# Side-chain swaps in a minibinder against a Chitinophaga protein

The target is a carboxypeptidase regulatory-like domain-containing protein from Chitinophaga.

Target sequence: MNRFLPFLLLFSLAGFAQQKSVYIINGREVDSAEMVGVKIKKIDVATGLRSTGMHERGGKRVLIVHLEDEQYNLFGIVTNERGKPIANAKVDTVQTDACGHFYLKGVKAGSRIMISRKGYADQFIDIYKRPDDLLTVQLRKK

Starting binder: GEEKFTIDLDLMSPKAKKIFQEMFEVLIKNKGAGPDFIFDSPESMFESIREFIRKNMSPEEQEEIIKILEKQFGIDLANQ

Predicted structure:
Amino acid sequence: MNRFLPFLLLFSLAGFAQQKSVYIINGREVDSAEMVGVKIKKIDVATGLRSTGMHERGGKRVLIVHLEDEQYNLFGIVTNERGKPIANAKVDTVQTDACGHFYLKGVKAGSRIMISRKGYADQFIDIYKRPDDLLTVQLRKK
Amino acid sequence: GEEKFTIDLDLMSPKAKKIFQEMFEVLIKNKGAGPDFIFDSPESMFESIREFIRKNMSPEEQEEIIKILEKQFGIDLANQ
Repeated sequence: MNRFLPFLLLFSLAGFAQQKSVYIINGREVDSAEMVGVKIKKIDVATGLRSTGMHERGGKRVLIVHLEDEQYNLFGIVTNERGKPIANAKVDTVQTDACGHFYLKGVKAGSRIMISRKGYADQFIDIYKRPDDLLTVQLRKK
Repeated sequence: GEEKFTIDLDLMSPKAKKIFQEMFEVLIKNKGAGPDFIFDSPESMFESIREFIRKNMSPEEQEEIIKILEKQFGIDLANQ
């Protein structure tokens, strides 16, 4: 009995150390790869053991990430599935030009931008950090 | 029950905030190569960060960074 108790404790600690984390920004789960380069203001950590009922909740640590107050100017192009530009697509408060380009000023970090055009399914992009390059948004026909 | 605590980077010095953000990104990028953060309590979180620093930095860098982080977290760690 006593010889096995230390081993059982070690197994418990090892299993505990392997728990995965879930990142939440503005109530939405964010893939860990998208967290690279994100500027963090505050993290609320919800931890603990849930012993019954809800496996998904008991098996994960939740990190609620609050972003620094930043704003970005977004440059991009909207295309169809074949890569051809779409004019007059609505991108939040602006529209794409004849070449499918848009410029959107003052987008707050953490914003979700809707892109829409008649005949196409709505598309969304999440802006968690300053984009490195021109944004490319592809719309699919309904 | 569940426990909750907050890491407020606005309460850190600019240097400590930068170090914390850099370590957080490294841990995110390398999660598949090593253990994730352990956030059961402020103490366990700090131990996980210390272990990461020990494994990934030179002894000289470790001593400097650990002192900075202990100064920033020491006040809050006493609450647990």

All structures and outcomes here are computed, and none is measured.

## Leucine in place of Glu3, lysine of Glu25, phenylalanine of Lys31, glutamine of Phe39

With these four swaps the binder ranks lower, and no reliable complex is predicted. In the parent sequence, Phe39 rests against target Val45, Arg61 and Leu63, while Glu25 hydrogen-bonds to the backbone of target Gly37. Polar glutamine may suit that largely nonpolar patch poorly, but the four effects cannot be separated.

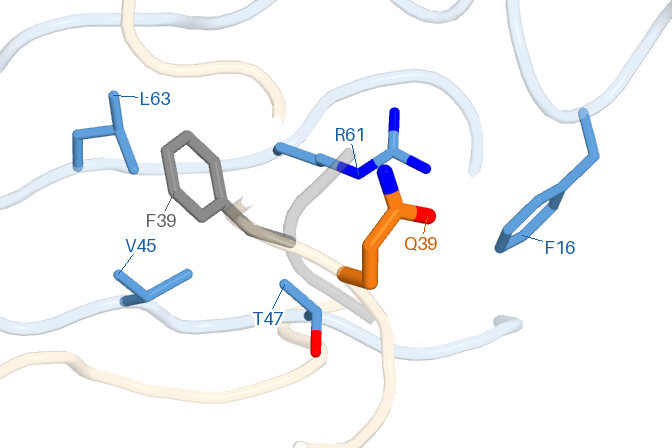
Glutamine (new, orange) in place of Phe39 (old, gray), overlaid on the parent pose near target Val45, Arg61 and Leu63 (blue). Here and below, any dashes link polar atoms that lie close in one sampled model; a bond that most other predictions lack is treated as absent in the text.

## Alanine in place of Ile28, proline of Asp36

This pair is expected to hurt, and leaves the binder's placement uncertain. Alanine shortens a helix side chain that packs against target Ser32 and Met35, and proline stiffens a loop that only grazes the target. Either could be responsible, and the parent sequence stays.

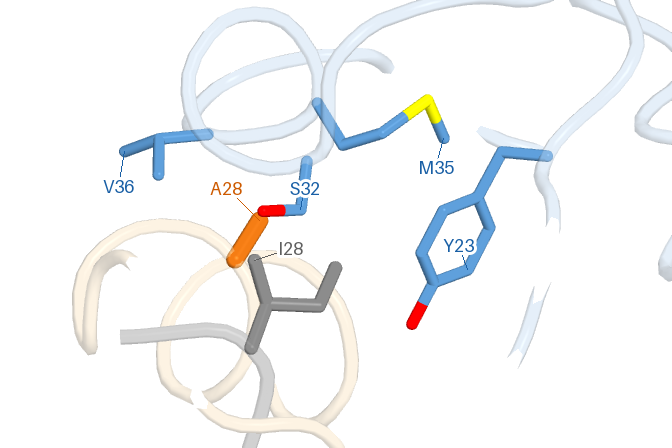
Alanine in place of Ile28, overlaid on the parent pose near target Tyr23, Ser32 and Met35.

## Glutamine in place of Glu3, arginine of Lys4, tyrosine of Phe5, glutamate of Lys31

This mutant ranks higher and becomes the parent sequence. The binder shifts, yet Gln3 and Tyr5 keep the strand's backbone hydrogen bonds to target Thr47 and Val45. Arg4 packs against target Ala46, where lysine made little contact. Position 31 leaves target Ser32 to hover near Gln19, Ser21 and Tyr23. The added strand packing may contribute, though no swap is isolated.

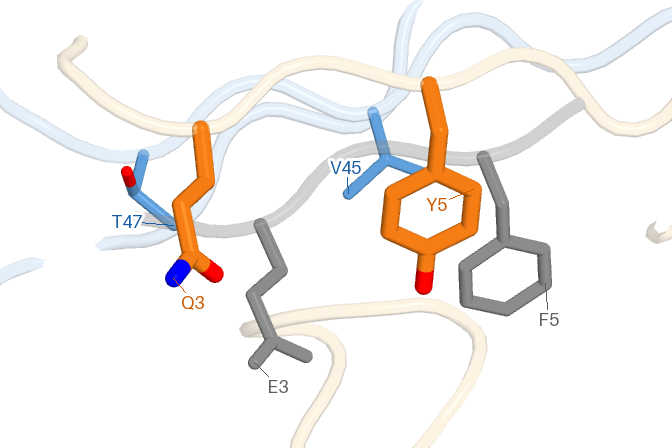
Tyrosine in place of Phe5 and glutamine in place of Glu3, with target Val45 and Thr47.

## Glycine in place of Ala33, asparagine of Ile38

Together these swaps are predicted to stabilize the complex, and both are carried forward. Neither position holds the target, but the binder moves: Glu31 gains a hydrogen bond to target Ser21, and the Phe37 backbone gains one to target Arg61. The benefit seems indirect, perhaps from letting the helix end and adjoining loop settle differently.

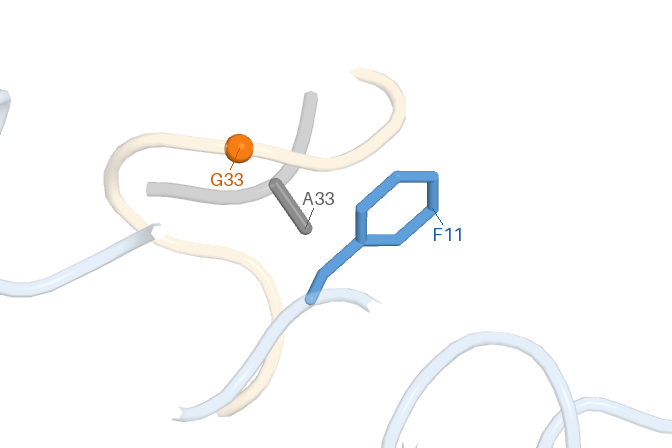
Glycine in place of Ala33 near target Phe11, with the old binder overlaid on the new pose.

## Arginine in place of Gln3, aspartate of Glu31

The ranking is essentially unchanged, so the parent sequence stays. Arg3 retains the bond to target Thr47, which uses only backbone atoms. The shorter Asp31 loses the side-chain bond to target Ser21 but still reaches Tyr23 and the backbone of Lys20 and Ser21, and its added packing may compensate.

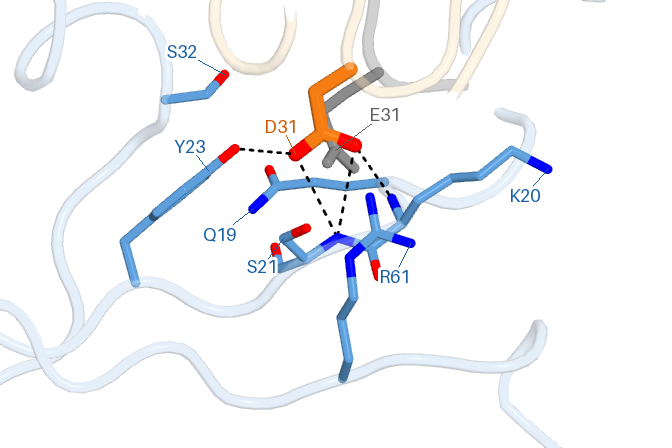
Aspartate in place of Glu31, with target Gln19, Lys20, Ser21 and Tyr23.

## Glutamine in place of Gly33, valine of Phe37, methionine of Phe39, asparagine of Lys55

This mutant ranks about level and is not adopted. Val37 preserves the backbone bond to target Arg61. Met39, also nonpolar, covers target Val45 and Arg61 as phenylalanine does, and adds Leu63. Binder positions 33 and 55 make no lasting contact, and Glu25 loses its bond to target Gly37 at no evident net cost.

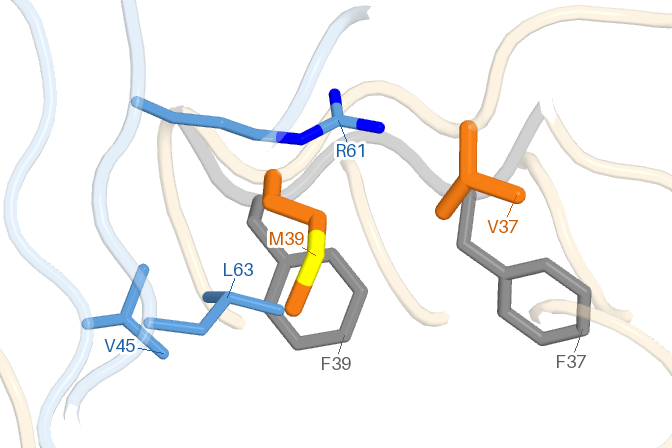
Methionine in place of Phe39 and valine in place of Phe37, with target Val45, Arg61 and Leu63.

## Leucine in place of Asn30, proline of Asp36, methionine of Phe39, asparagine of Lys55

These swaps are expected to reduce affinity and are dropped. In the parent sequence, Asp36 forms salt bridges with target Lys20 and Arg61, which uncharged proline cannot replace. The binder shifts, position 39 comes away, and Phe37 loses its bond to target Arg61. Since Met39 and Asn55 are tolerated in the previous mutant, suspicion falls on Pro36, although the noncontacting Leu30 may contribute.

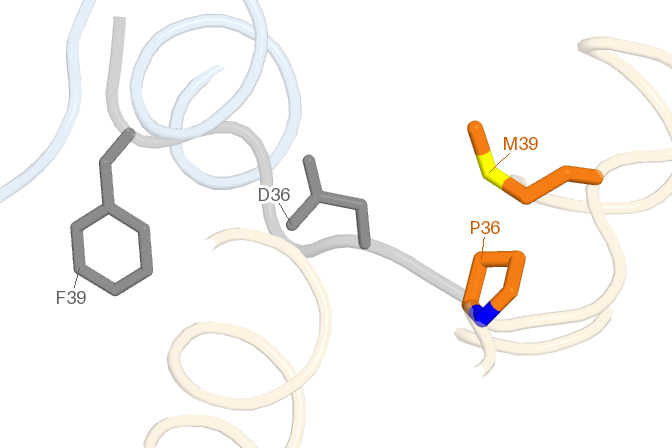
Proline in place of Asp36 and methionine in place of Phe39, with the old binder overlaid on the new pose and no target residue near enough to draw.

## Histidine in place of Tyr5, isoleucine of Leu9, valine of Gly34, lysine of Pro35

The mutant is far inferior by the score and has no dependable pose. In the parent sequence, Tyr5 lies against target Val45, while Leu9 packs against target Ile40 and pairs with the backbone of Lys41. Branched isoleucine may fit poorly there, or valine may restrict a loop that needs glycine's flexibility.

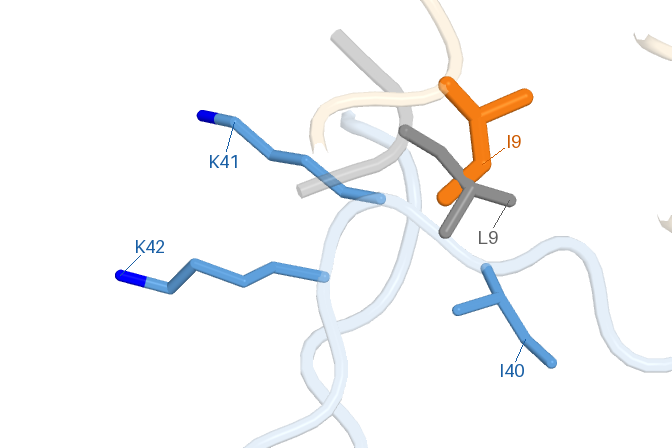
Isoleucine in place of Leu9, overlaid on the parent pose near target Ile40, Lys41 and Lys42.

## Valine in place of Ile7, glycine of Glu25, alanine of both Ile28 and Pro35

This combination is expected to enhance affinity greatly and becomes the parent sequence. Val7 keeps the backbone pairing with target Ile43. Gly25 gives up the bond to target Gly37, while Ala28 still touches target Tyr23 and Met35 and adds a backbone hydrogen bond to Ser32.

Binder Gln21, Lys29 and Asp40 gain packing against target Lys39, Ala33 and Thr47, respectively, though some contacts go, including Asp36's salt bridge to target Arg61. Smaller side chains may let the helix sit more snugly. Ala28 also appears in an earlier, lower-ranking mutant, so it cannot take the credit alone.

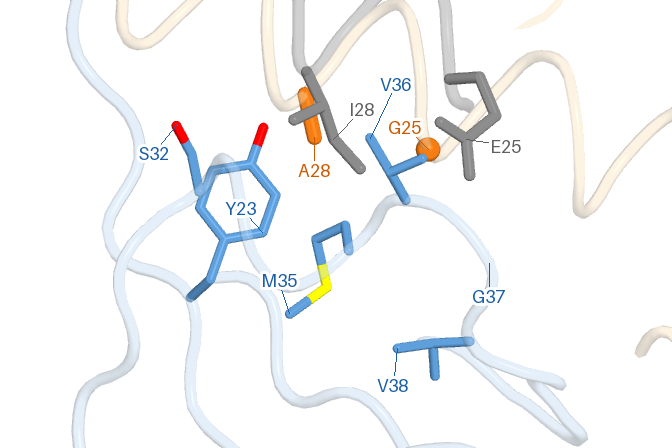
Alanine in place of Ile28 and glycine in place of Glu25, with target Tyr23, Ser32, Met35 and Val36.

## Isoleucine in place of Val7, arginine of Leu9

This pair ranks far lower, with no trustworthy complex. Isoleucine supports the pairing with target Ile43 in earlier designs, making Arg9 the likelier cause. It replaces nonpolar packing against target Ile40 and Lys41 with a positive charge in a lysine-rich stretch.

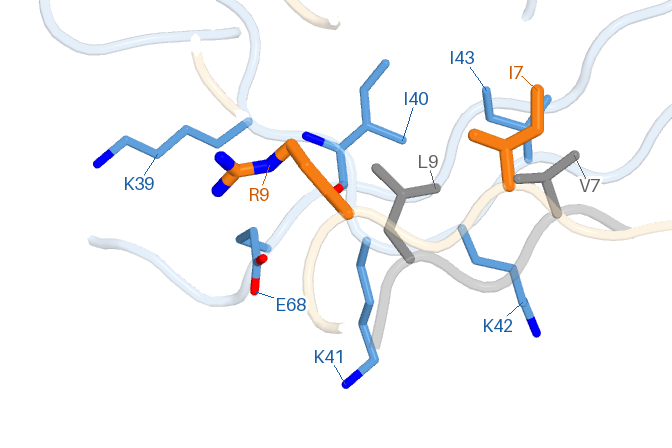
Arginine in place of Leu9 and isoleucine in place of Val7, overlaid on the parent pose near target Ile40, Lys41 and Ile43.

## Proline in place of Asp36, methionine of Phe39

The predicted effect is about neutral, and neither swap is kept. Met39 retains contact with target Arg61 and adds Leu63. Asp36 has no persistent contact in this parent sequence, which may explain why proline is now tolerated. That cannot explain the first Pro36 mutant, where aspartate also made little contact and the accompanying swap may have mattered.

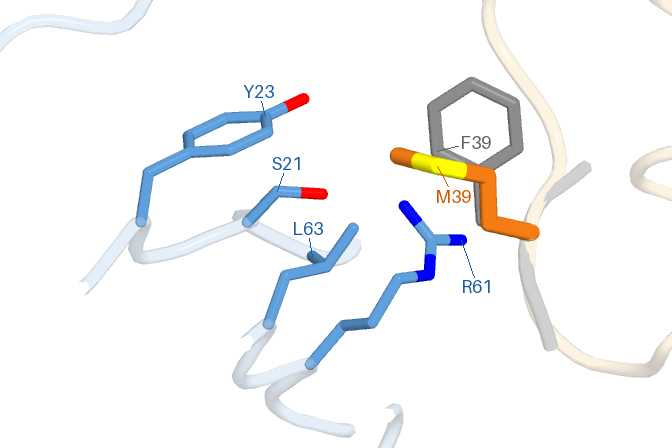
Methionine in place of Phe39 near target Arg61 and Leu63, with the old binder overlaid on the new pose.

## Tryptophan in place of Gln21, asparagine of Asp40

These swaps are predicted to destabilize the complex. Trp21 keeps glutamine's contacts with target Lys39 and Ile40 and also reaches Glu68. Neutral Asn40 turns the salt bridge with target Arg61 into a hydrogen bond. Losing that charge pairing may outweigh contacts gained elsewhere, but tryptophan could also carry a cost.

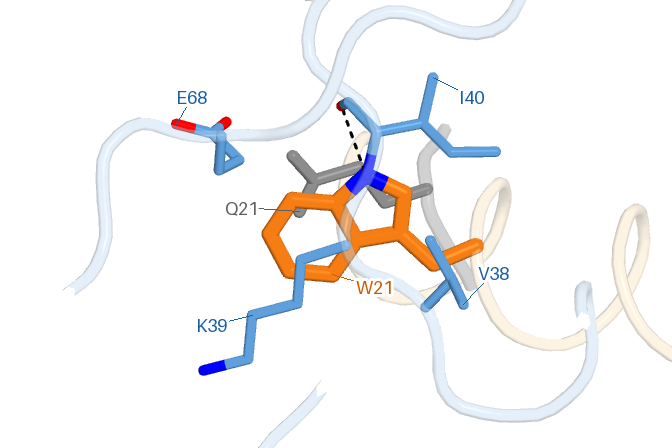
Tryptophan in place of Gln21, with target Lys39, Ile40 and Glu68.

## Valine in place of Glu2, leucine of Gln3, phenylalanine of Tyr5, tryptophan of Gln21

The mutant ranks much lower and cannot be placed reliably. The original residues meet target Leu49, Thr47, Val45 and Ile40, respectively. Every swap makes the binder more hydrophobic, which may suit these positions poorly, but the contacts identify no single cause.

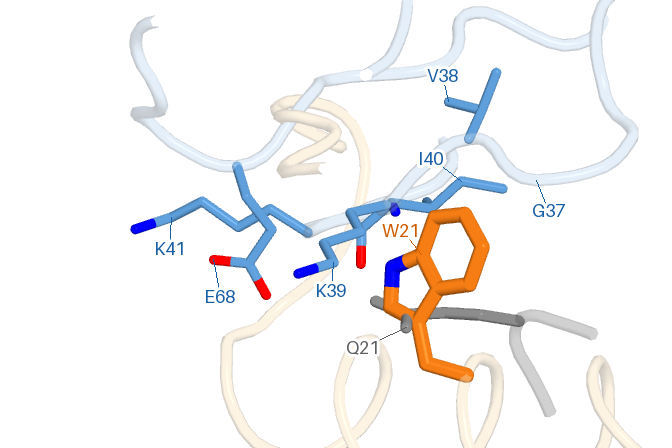
Tryptophan in place of Gln21, overlaid on the parent pose near target Lys39, Ile40 and Glu68.

## Histidine in place of Leu9, tyrosine of Gly25, valine of Asp36, glutamine of Met45

This set is expected to hurt severely, and no convincing pose emerges. Histidine puts a polar ring where leucine meets target Ile40 and Lys41, and tyrosine may crowd target Met35 and Val36, which glycine only brushes. Binder Asp36 and Met45 make little or no contact, though replacing them could disturb the fold.

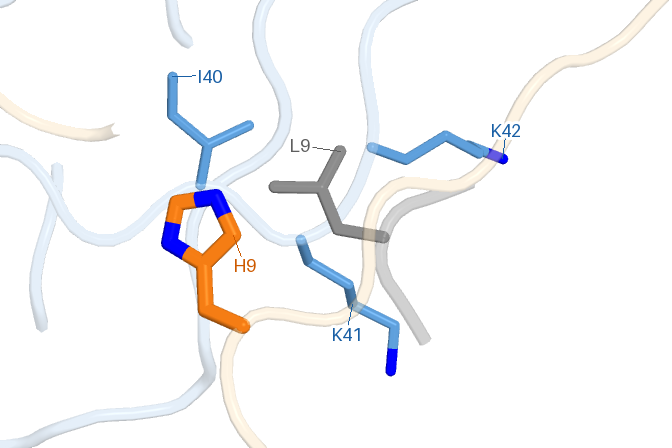
Histidine in place of Leu9, overlaid on the parent pose near target Ile40, Lys41 and Lys42.

## Tryptophan in place of Gln21, valine of Leu77

By the score, this mutant is inferior. Trp21 again adds contact with target Glu68, and binder position 77 stays off the interface, so the contacts do not explain the drop. Every Trp21 mutant ranks lower, suggesting that the bulky ring is unhelpful, although it is never tested alone.

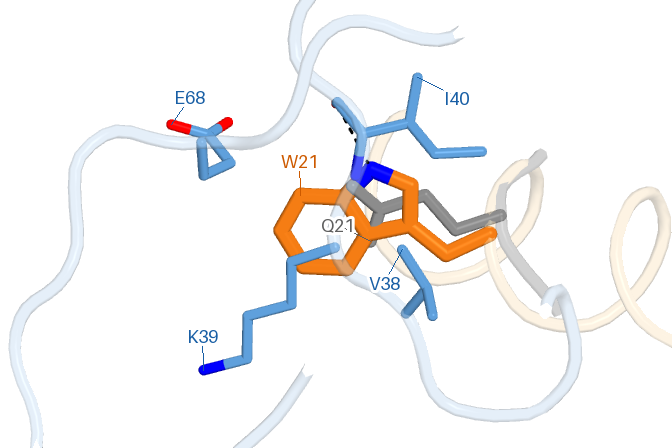
Tryptophan in place of Gln21 near target Lys39, Ile40 and Glu68, with the old binder overlaid on the new pose.

## Proline in place of Asp8, tyrosine of Leu9

The pair is expected to reduce affinity sharply, and the pose is unresolved. Asp8 only skims target Lys41 and Lys42, but proline lacks an amide hydrogen and could distort the strand. Tyrosine may also be too large for leucine's place against target Ile40.

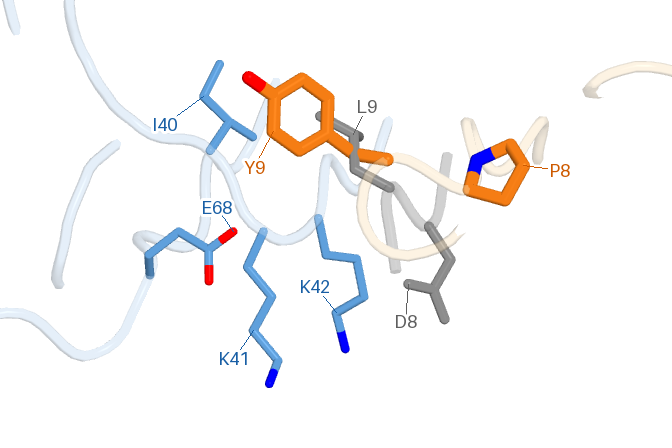
Tyrosine in place of Leu9 and proline in place of Asp8, overlaid on the parent pose near target Ile40, Lys41 and Lys42.

## The resulting binder and the target's preferences

The best design ranks far higher than the start. It carries Gln3, Arg4, Tyr5, Val7, Gly25, Ala28, Glu31, Gly33, Ala35 and Asn38, and its interface is predicted with confidence.

Final binder: GEQRYTVDLDLMSPKAKKIFQEMFGVLAKNEGGGADFNFDSPESMFESIREFIRKNMSPEEQEEIIKILEKQFGIDLANQ

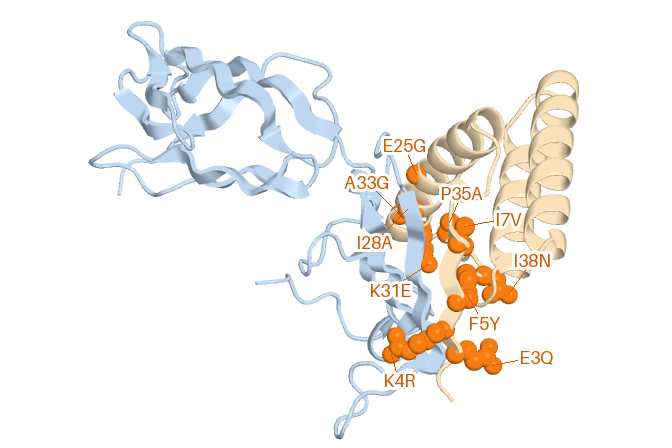
The final complex, with the target pale blue, the binder pale orange and the changed side chains as orange spheres.

The predictions favor a binder strand whose positions 3, 5 and 7, followed by loop residue 9, pair with the backbone of target Thr47, Val45, Ile43 and Lys41. Position 3 accepts glutamine or arginine. Position 9 appears to want leucine: every mutant replacing it ranks far lower, though each carries other swaps.

On the binder helix, the favored arrangement sets Phe20 and Phe24 against target Ile43, with glutamine at 21, small residues at 25 and 28, and an acidic residue at 31 facing target Ser21 and Tyr23. Target Arg61 is met by the backbone at binder position 37, phenylalanine or methionine at 39, and aspartate at 40. Binder Asp10 and Lys17 add salt bridges to target Lys41 and Glu68.

Judging from combined swaps, the predictions disfavor tryptophan at 21, proline within the strand, a more hydrophobic amino terminus, and the removal of acidic residues that form salt bridges.